# Nanobody replacements against a phage tail collar domain-containing protein

The target was a phage tail collar domain-containing protein from the Terrabacteria group: MDCFIGQIELFPYNFVPQDWIACEGQLLQINANQALYSLLGARYGGNGSTTFGIPNLRGAEPVPGMIYCMALVGLYPMRS

The starting nanobody, numbered sequentially along its chain, was: QVQLQESGGGLVQPGGSLRLSCAASGSTISKATVGWYRQAPGKQREPVAISWPGGKTFYAEPVKGRFTISRDNAQNKVYLQMNSLKPEDTAVYYCWLRDGVTLEDSWGQGTQVTVSS

A model of the two together, with the target as the first chain:
Amino acid sequence: MDCFIGQIELFPYNFVPQDWIACEGQLLQINANQALYSLLGARYGGNGSTTFGIPNLRGAEPVPGMIYCMALVGLYPMRS
Amino acid sequence: QVQLQESGGGLVQPGGSLRLSCAASGSTISKATVGWYRQAPGKQREPVAISWPGGKTFYAEPVKGRFTISRDNAQNKVYLQMNSLKPEDTAVYYCWLRDGVTLEDSWGQGTQVTVSS
């Protein structure tokens, strides 16, 4: 099943899968992540001109050792 | 207040071409996400092509290689070149803009494209 850009999943791995990023509140470059930025804006941080943030979900995992990750590639979701 | 005005739709034979145009006002497209969606009778609206600032594009699988999205930032216009048209491309085509700051969506009124022999 394909996923959406920006979809958050909980993984039981001790690593971050290819094309995903751990949800740790990082700042990303807009120029390298235009599609994700067009969905998130600067609502999770960043200056909205060159950088934007993603959610910080460290400590929200239901089981220690699992990782919340966000998809960096995928289908572009439609707004209903 | 953002306004989008489509033009260029019409009736065309299979294998033909059309170029859709969308004039935007009230928002500058250079920092916006822009695109084209379509809705065929009895179906949900679906994305056709999307253009992001910086030149990245997306095309739906049925139109890859046949359709090309482009933008003219100086004239604040978005285009869709549709080549090798097929009857299944028949739909109302909507221009779409997502503002680069507010992320609010704006839609055009739609332009009918009919591909029929």

All structures and binding changes were computed, not measured in the lab.

## Pro53Ile

The Pro53Ile mutant's predicted binding was stronger than the starting sequence's. In CDR2, proline had made a backbone hydrogen bond to target Gln34, which isoleucine only grazed. However, binder Gly54 and Gly55 gained backbone bonds to Gln34, suggesting that removing the rigid proline let the loop settle. This mutant became the parent sequence.

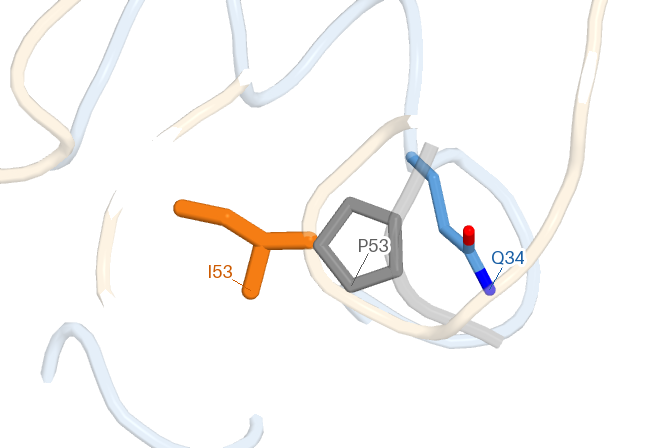
Pro53Ile beside target Gln34, with the old side chain gray, the new one orange and target residues blue. These views use one predicted model apiece and draw its polar contacts as dashes; the text goes by what most predictions agree on, which may be fewer bonds.

## Gly100Val

Gly100Val sharply weakened predicted binding. The CDR3 glycine had only brushed target Tyr37, and the mutant could not be placed reliably. The loop may depend on glycine's backbone freedom here.

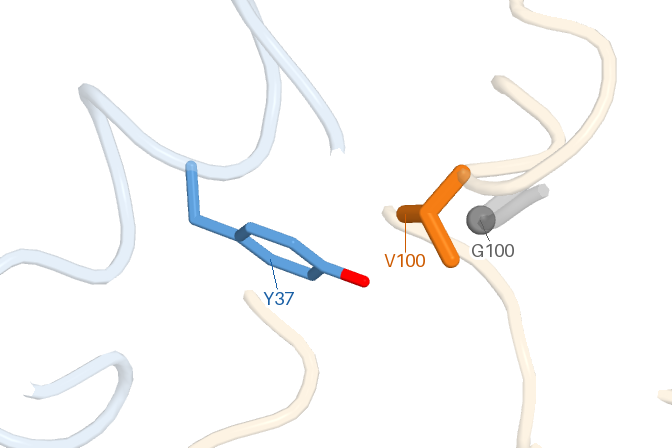
Gly100Val near target Tyr37, overlaid on the parent's pose.

## Ile50Asp and Phe58Pro

With Ile50Asp and Phe58Pro, modelled binding dropped steeply. Ile50 had rested against target Tyr76, Phe58 had lacked a steady contact, and no dependable pose remained. Either burying a charge or distorting CDR2 with proline could have been responsible.

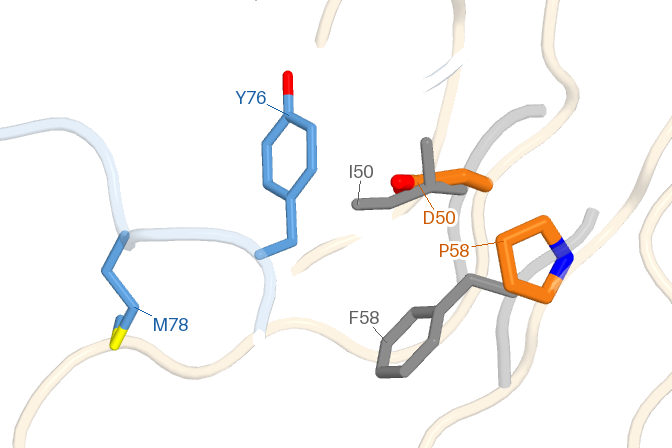
Ile50Asp and Phe58Pro with target Tyr76 and Met78.

## Gly55Leu and Leu103Tyr

For Gly55Leu with Leu103Tyr, predicted affinity declined greatly. Gly55 had hydrogen-bonded to target Gln34 through its backbone, while Leu103 in CDR3 had lain against target Leu40 and Gly41. Both replacements added bulk, but the pose was uncertain and neither could be singled out.

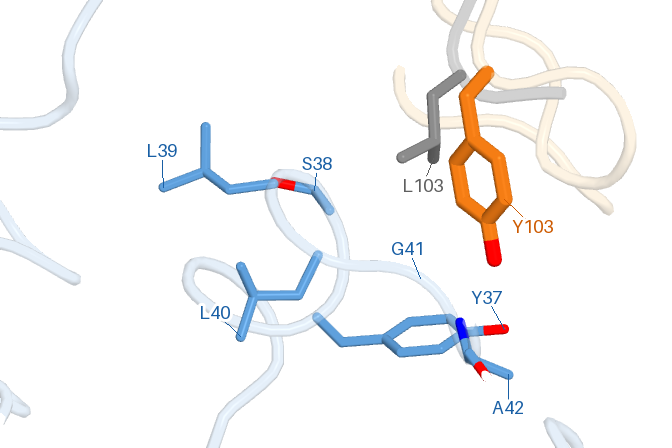
Leu103Tyr near target Leu40 and Gly41, overlaid on the parent's pose.

## Trp52Val

In silico, the Trp52Val mutant's affinity fell far below the parent's. The CDR2 tryptophan had covered target Gln34, Ala35 and Tyr76. Valine gave no trustworthy pose, perhaps because it was too short to span that patch.

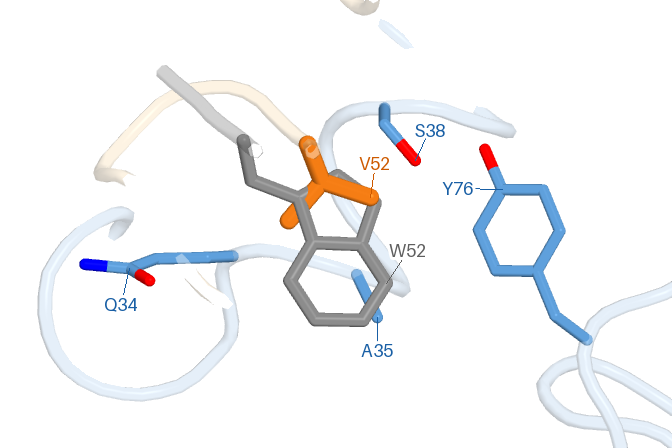
Trp52Val with target Gln34, Ala35, Ser38 and Tyr76.

## Gly54Ser

The Gly54Ser mutant was predicted to bind much less strongly. Glycine had formed a backbone hydrogen bond to target Gln34, whereas serine left the binder's placement unresolved. The contacts did not explain so large an effect.

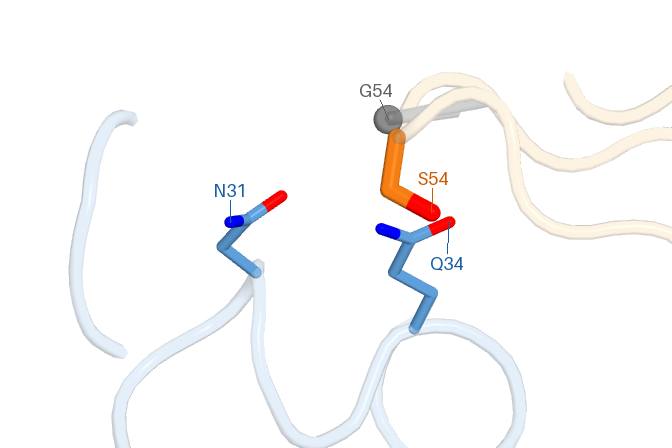
Gly54Ser near target Asn31 and Gln34, overlaid on the parent's pose.

## Trp52Phe

The Trp52Phe mutant's computed binding was far stronger than the parent's. Phenylalanine kept tryptophan's contacts with target Gln34, Ala35 and Tyr76 and added Ser38. Binder Arg98 lost its hydrogen bond to Tyr76, but the framework engaged further: binder Tyr37 bonded to the backbone of target Pro77 and touched Arg79, while binder Gln44 met target Met78.

The smaller ring probably allowed closer seating while preserving a flat hydrophobic face that valine could not supply. This mutant became the parent sequence.

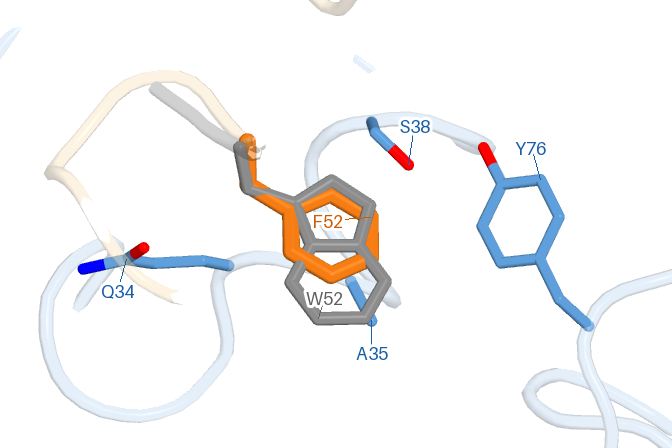
Trp52Phe with target Gln34, Ala35, Ser38 and Tyr76.

## Thr33Lys

Thr33Lys greatly weakened modelled binding. The CDR1 threonine had sat against target Ser38, and lysine yielded no reliable pose. A long, charged side chain probably fitted poorly there.

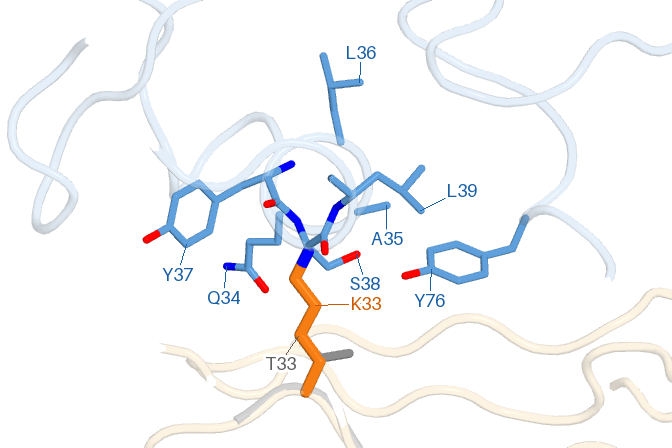
Thr33Lys near target Ser38, overlaid on the parent's pose.

## Phe58Gln and Gly100Val

With Phe58Gln and Gly100Val, predicted binding dropped sharply. Phe58 by now packed against target Tyr76, whereas glutamine only skimmed Ile5, Gly74 and Tyr76. Valine pressed on target Tyr37 more than glycine had, but the new framework contacts with target Pro77, Met78 and Arg79 disappeared. Its earlier result made Gly100Val the likelier cause.

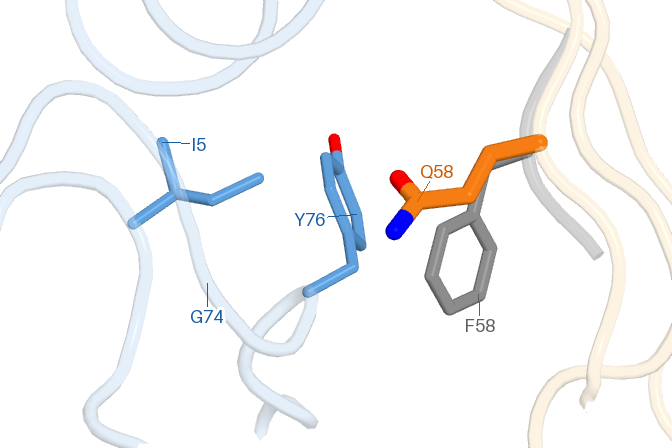
Phe58Gln with target Ile5, Gly74 and Tyr76.

## Gly100Phe

For Gly100Phe, predicted affinity declined. The ring packed against target Tyr37, which glycine had scarcely reached, but binder Lys56 lost its hydrogen bond to the backbone of target Asn31. A local gain may have shifted the binder elsewhere.

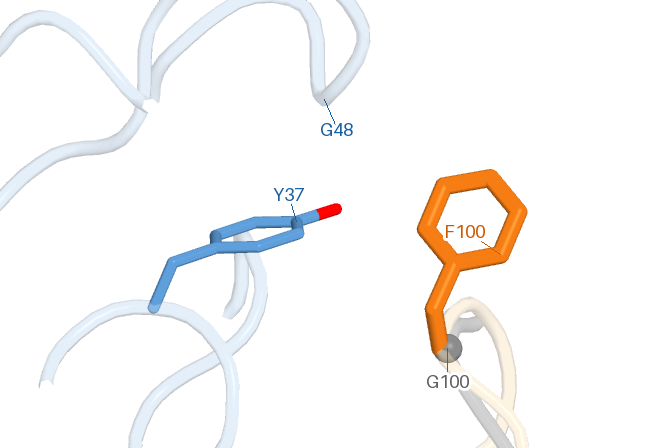
Gly100Phe with target Tyr37 and Gly48.

## Leu103Phe

In silico, the Leu103Phe mutant's affinity was on par with the parent's. Leucine had touched target Leu40 and Gly41; phenylalanine touched Tyr37, Ser38 and Gly41. Hydrogen bonds from binder Tyr37 to target Pro77 and binder Lys56 to target Asn31 were lost, perhaps offsetting the new packing. Leucine was kept.

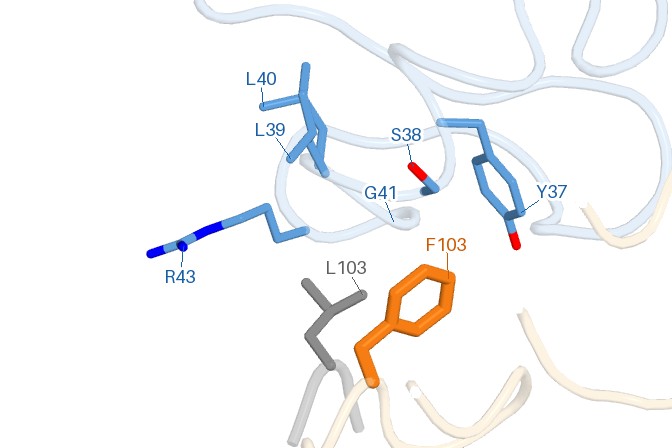
Leu103Phe with target Tyr37, Ser38, Leu40 and Gly41.

## Gly100Trp

The Gly100Trp mutant was expected to bind far less strongly. Unlike glycine, tryptophan packed against target Tyr37 and Gly48 and made a backbone hydrogen bond to Tyr37, yet the bond from binder Lys56 to target Asn31 again vanished. As with valine and phenylalanine, added contact seemingly could not repay the loss of glycine.

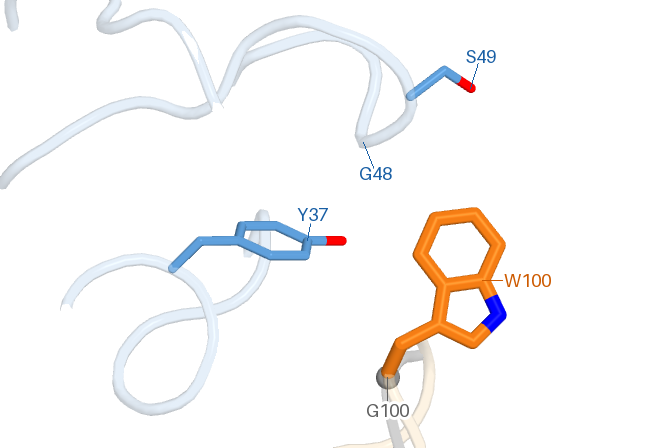
Gly100Trp with target Tyr37, Gly48 and Ser49.

## Arg98Leu

The Arg98Leu mutant's predicted binding was much weaker than the parent's. Despite lying near the like-charged target Arg79, this CDR3 arginine had hydrogen-bonded to the backbone of target Ser38 and Leu39. Leucine merely packed against Ser38, and binder Thr33, Arg45 and Lys56 also lost contacts. Arginine's bonds apparently outweighed any repulsion.

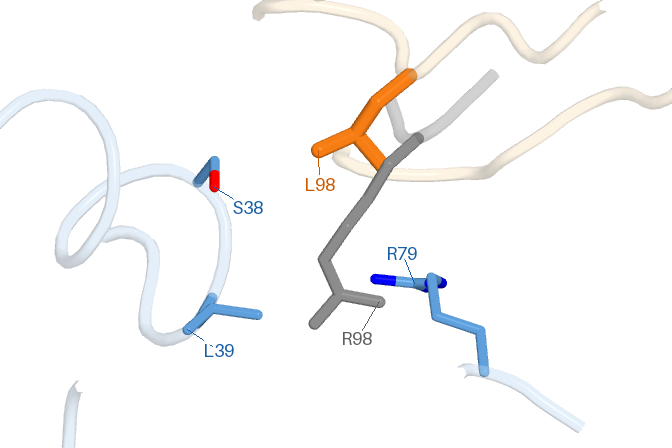
Arg98Leu with target Ser38, Leu39 and Arg79.

## Gly54Leu and Lys56Ser

Gly54Leu with Lys56Ser improved predicted binding. Leucine retained glycine's backbone bond to target Gln34 and added packing against Ile30, Asn31 and Gln34. Ser56 lost lysine's bond to Asn31 but kept both its backbone bond and its packing with Gln34.

Leucine may have covered a surface that serine at position 54 could not, although neither replacement was tested alone. Both entered the parent sequence.

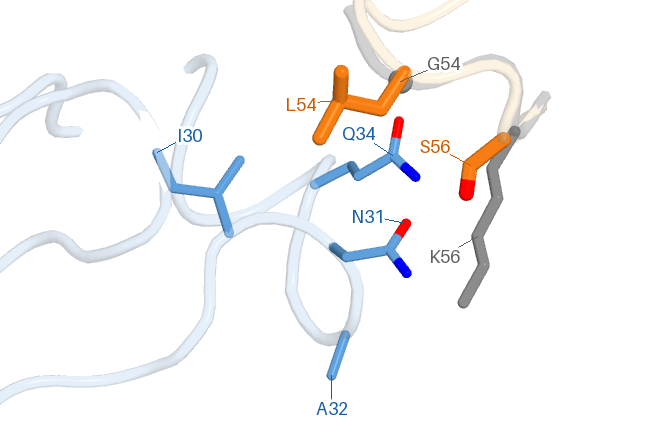
Gly54Leu and Lys56Ser with target Ile30, Asn31 and Gln34.

## Lys31Gly

With Lys31Gly, modelled binding held steady. Neither residue at this CDR1 position made a lasting target contact, which probably explained the tolerance. Lysine stayed.

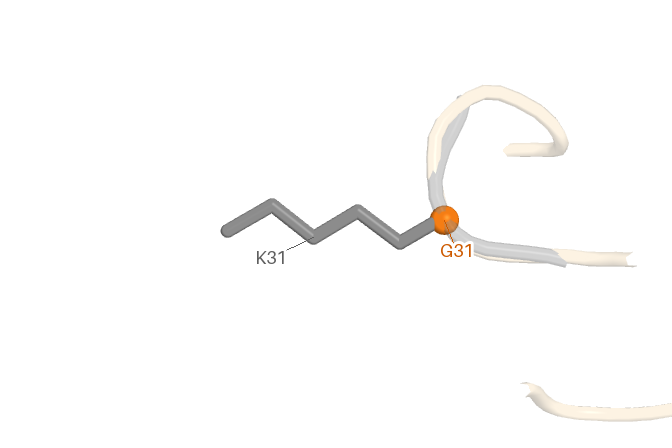
Lys31Gly, with no target residue close enough to draw.

## Phe58Gln

For Phe58Gln alone, predicted affinity was essentially unchanged. Packing against target Tyr76 gave way to a hydrogen bond with the backbone of target Gly74, and binder Ser56 stopped packing against target Gln34. The apparently even trade further implicated Gly100Val in the earlier double mutant, though the parent had since changed. Phenylalanine was retained.

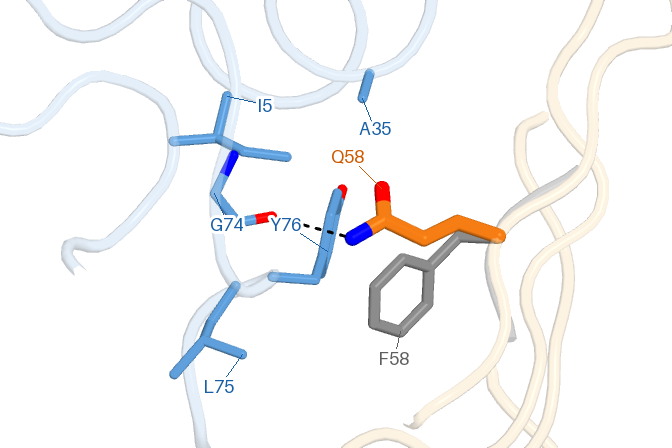
Phe58Gln with target Gly74 and Tyr76.

## What the predictions favored

The best design carried Trp52Phe, Pro53Ile, Gly54Leu and Lys56Ser. It had a confidently modelled interface and far stronger predicted binding than the start.

Its sequence was: QVQLQESGGGLVQPGGSLRLSCAASGSTISKATVGWYRQAPGKQREPVAISFILGSTFYAEPVKGRFTISRDNAQNKVYLQMNSLKPEDTAVYYCWLRDGVTLEDSWGQGTQVTVSS

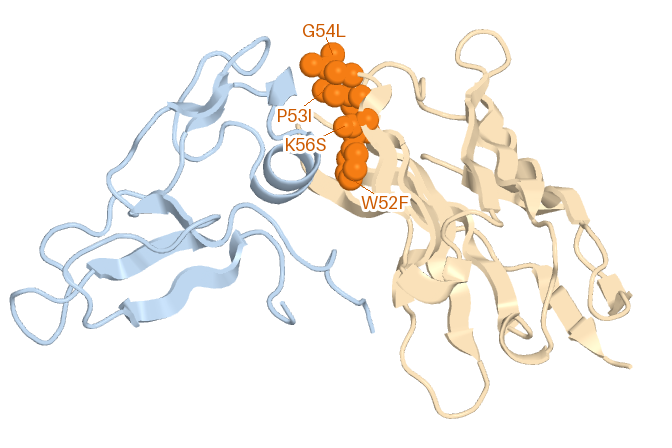
The final complex, with the target pale blue, the binder pale orange and the changed side chains as orange spheres.

The predictions favored a hydrophobic CDR2 against the target's helical residues. At binder position 52, phenylalanine suited the patch of target Gln34, Ala35, Ser38 and Tyr76 best. Isoleucine was preferred to proline at 53, and leucine at 54, paired with Ser56, reached target Ile30. The backbone of binder residues 54 to 56 held target Gln34.

The target's stretch from Tyr76 to Arg79 formed a second anchor. Binder Pro47, Ile50, Phe58 and Trp96 surrounded Tyr76, framework Tyr37 and Gln44 met Met78, and Asp105 formed a salt bridge with Arg79. Elsewhere, the models favored compact Thr33, hydrogen-bonding Arg98 and glycine at binder position 100, while tolerating Gly31, Gln58 and Phe103.

They disfavored lysine at 33, valine at 52, serine at 54, leucine at 98 and every side chain tried at 100, along with the pairs Asp50 with Pro58 and Leu55 with Tyr103.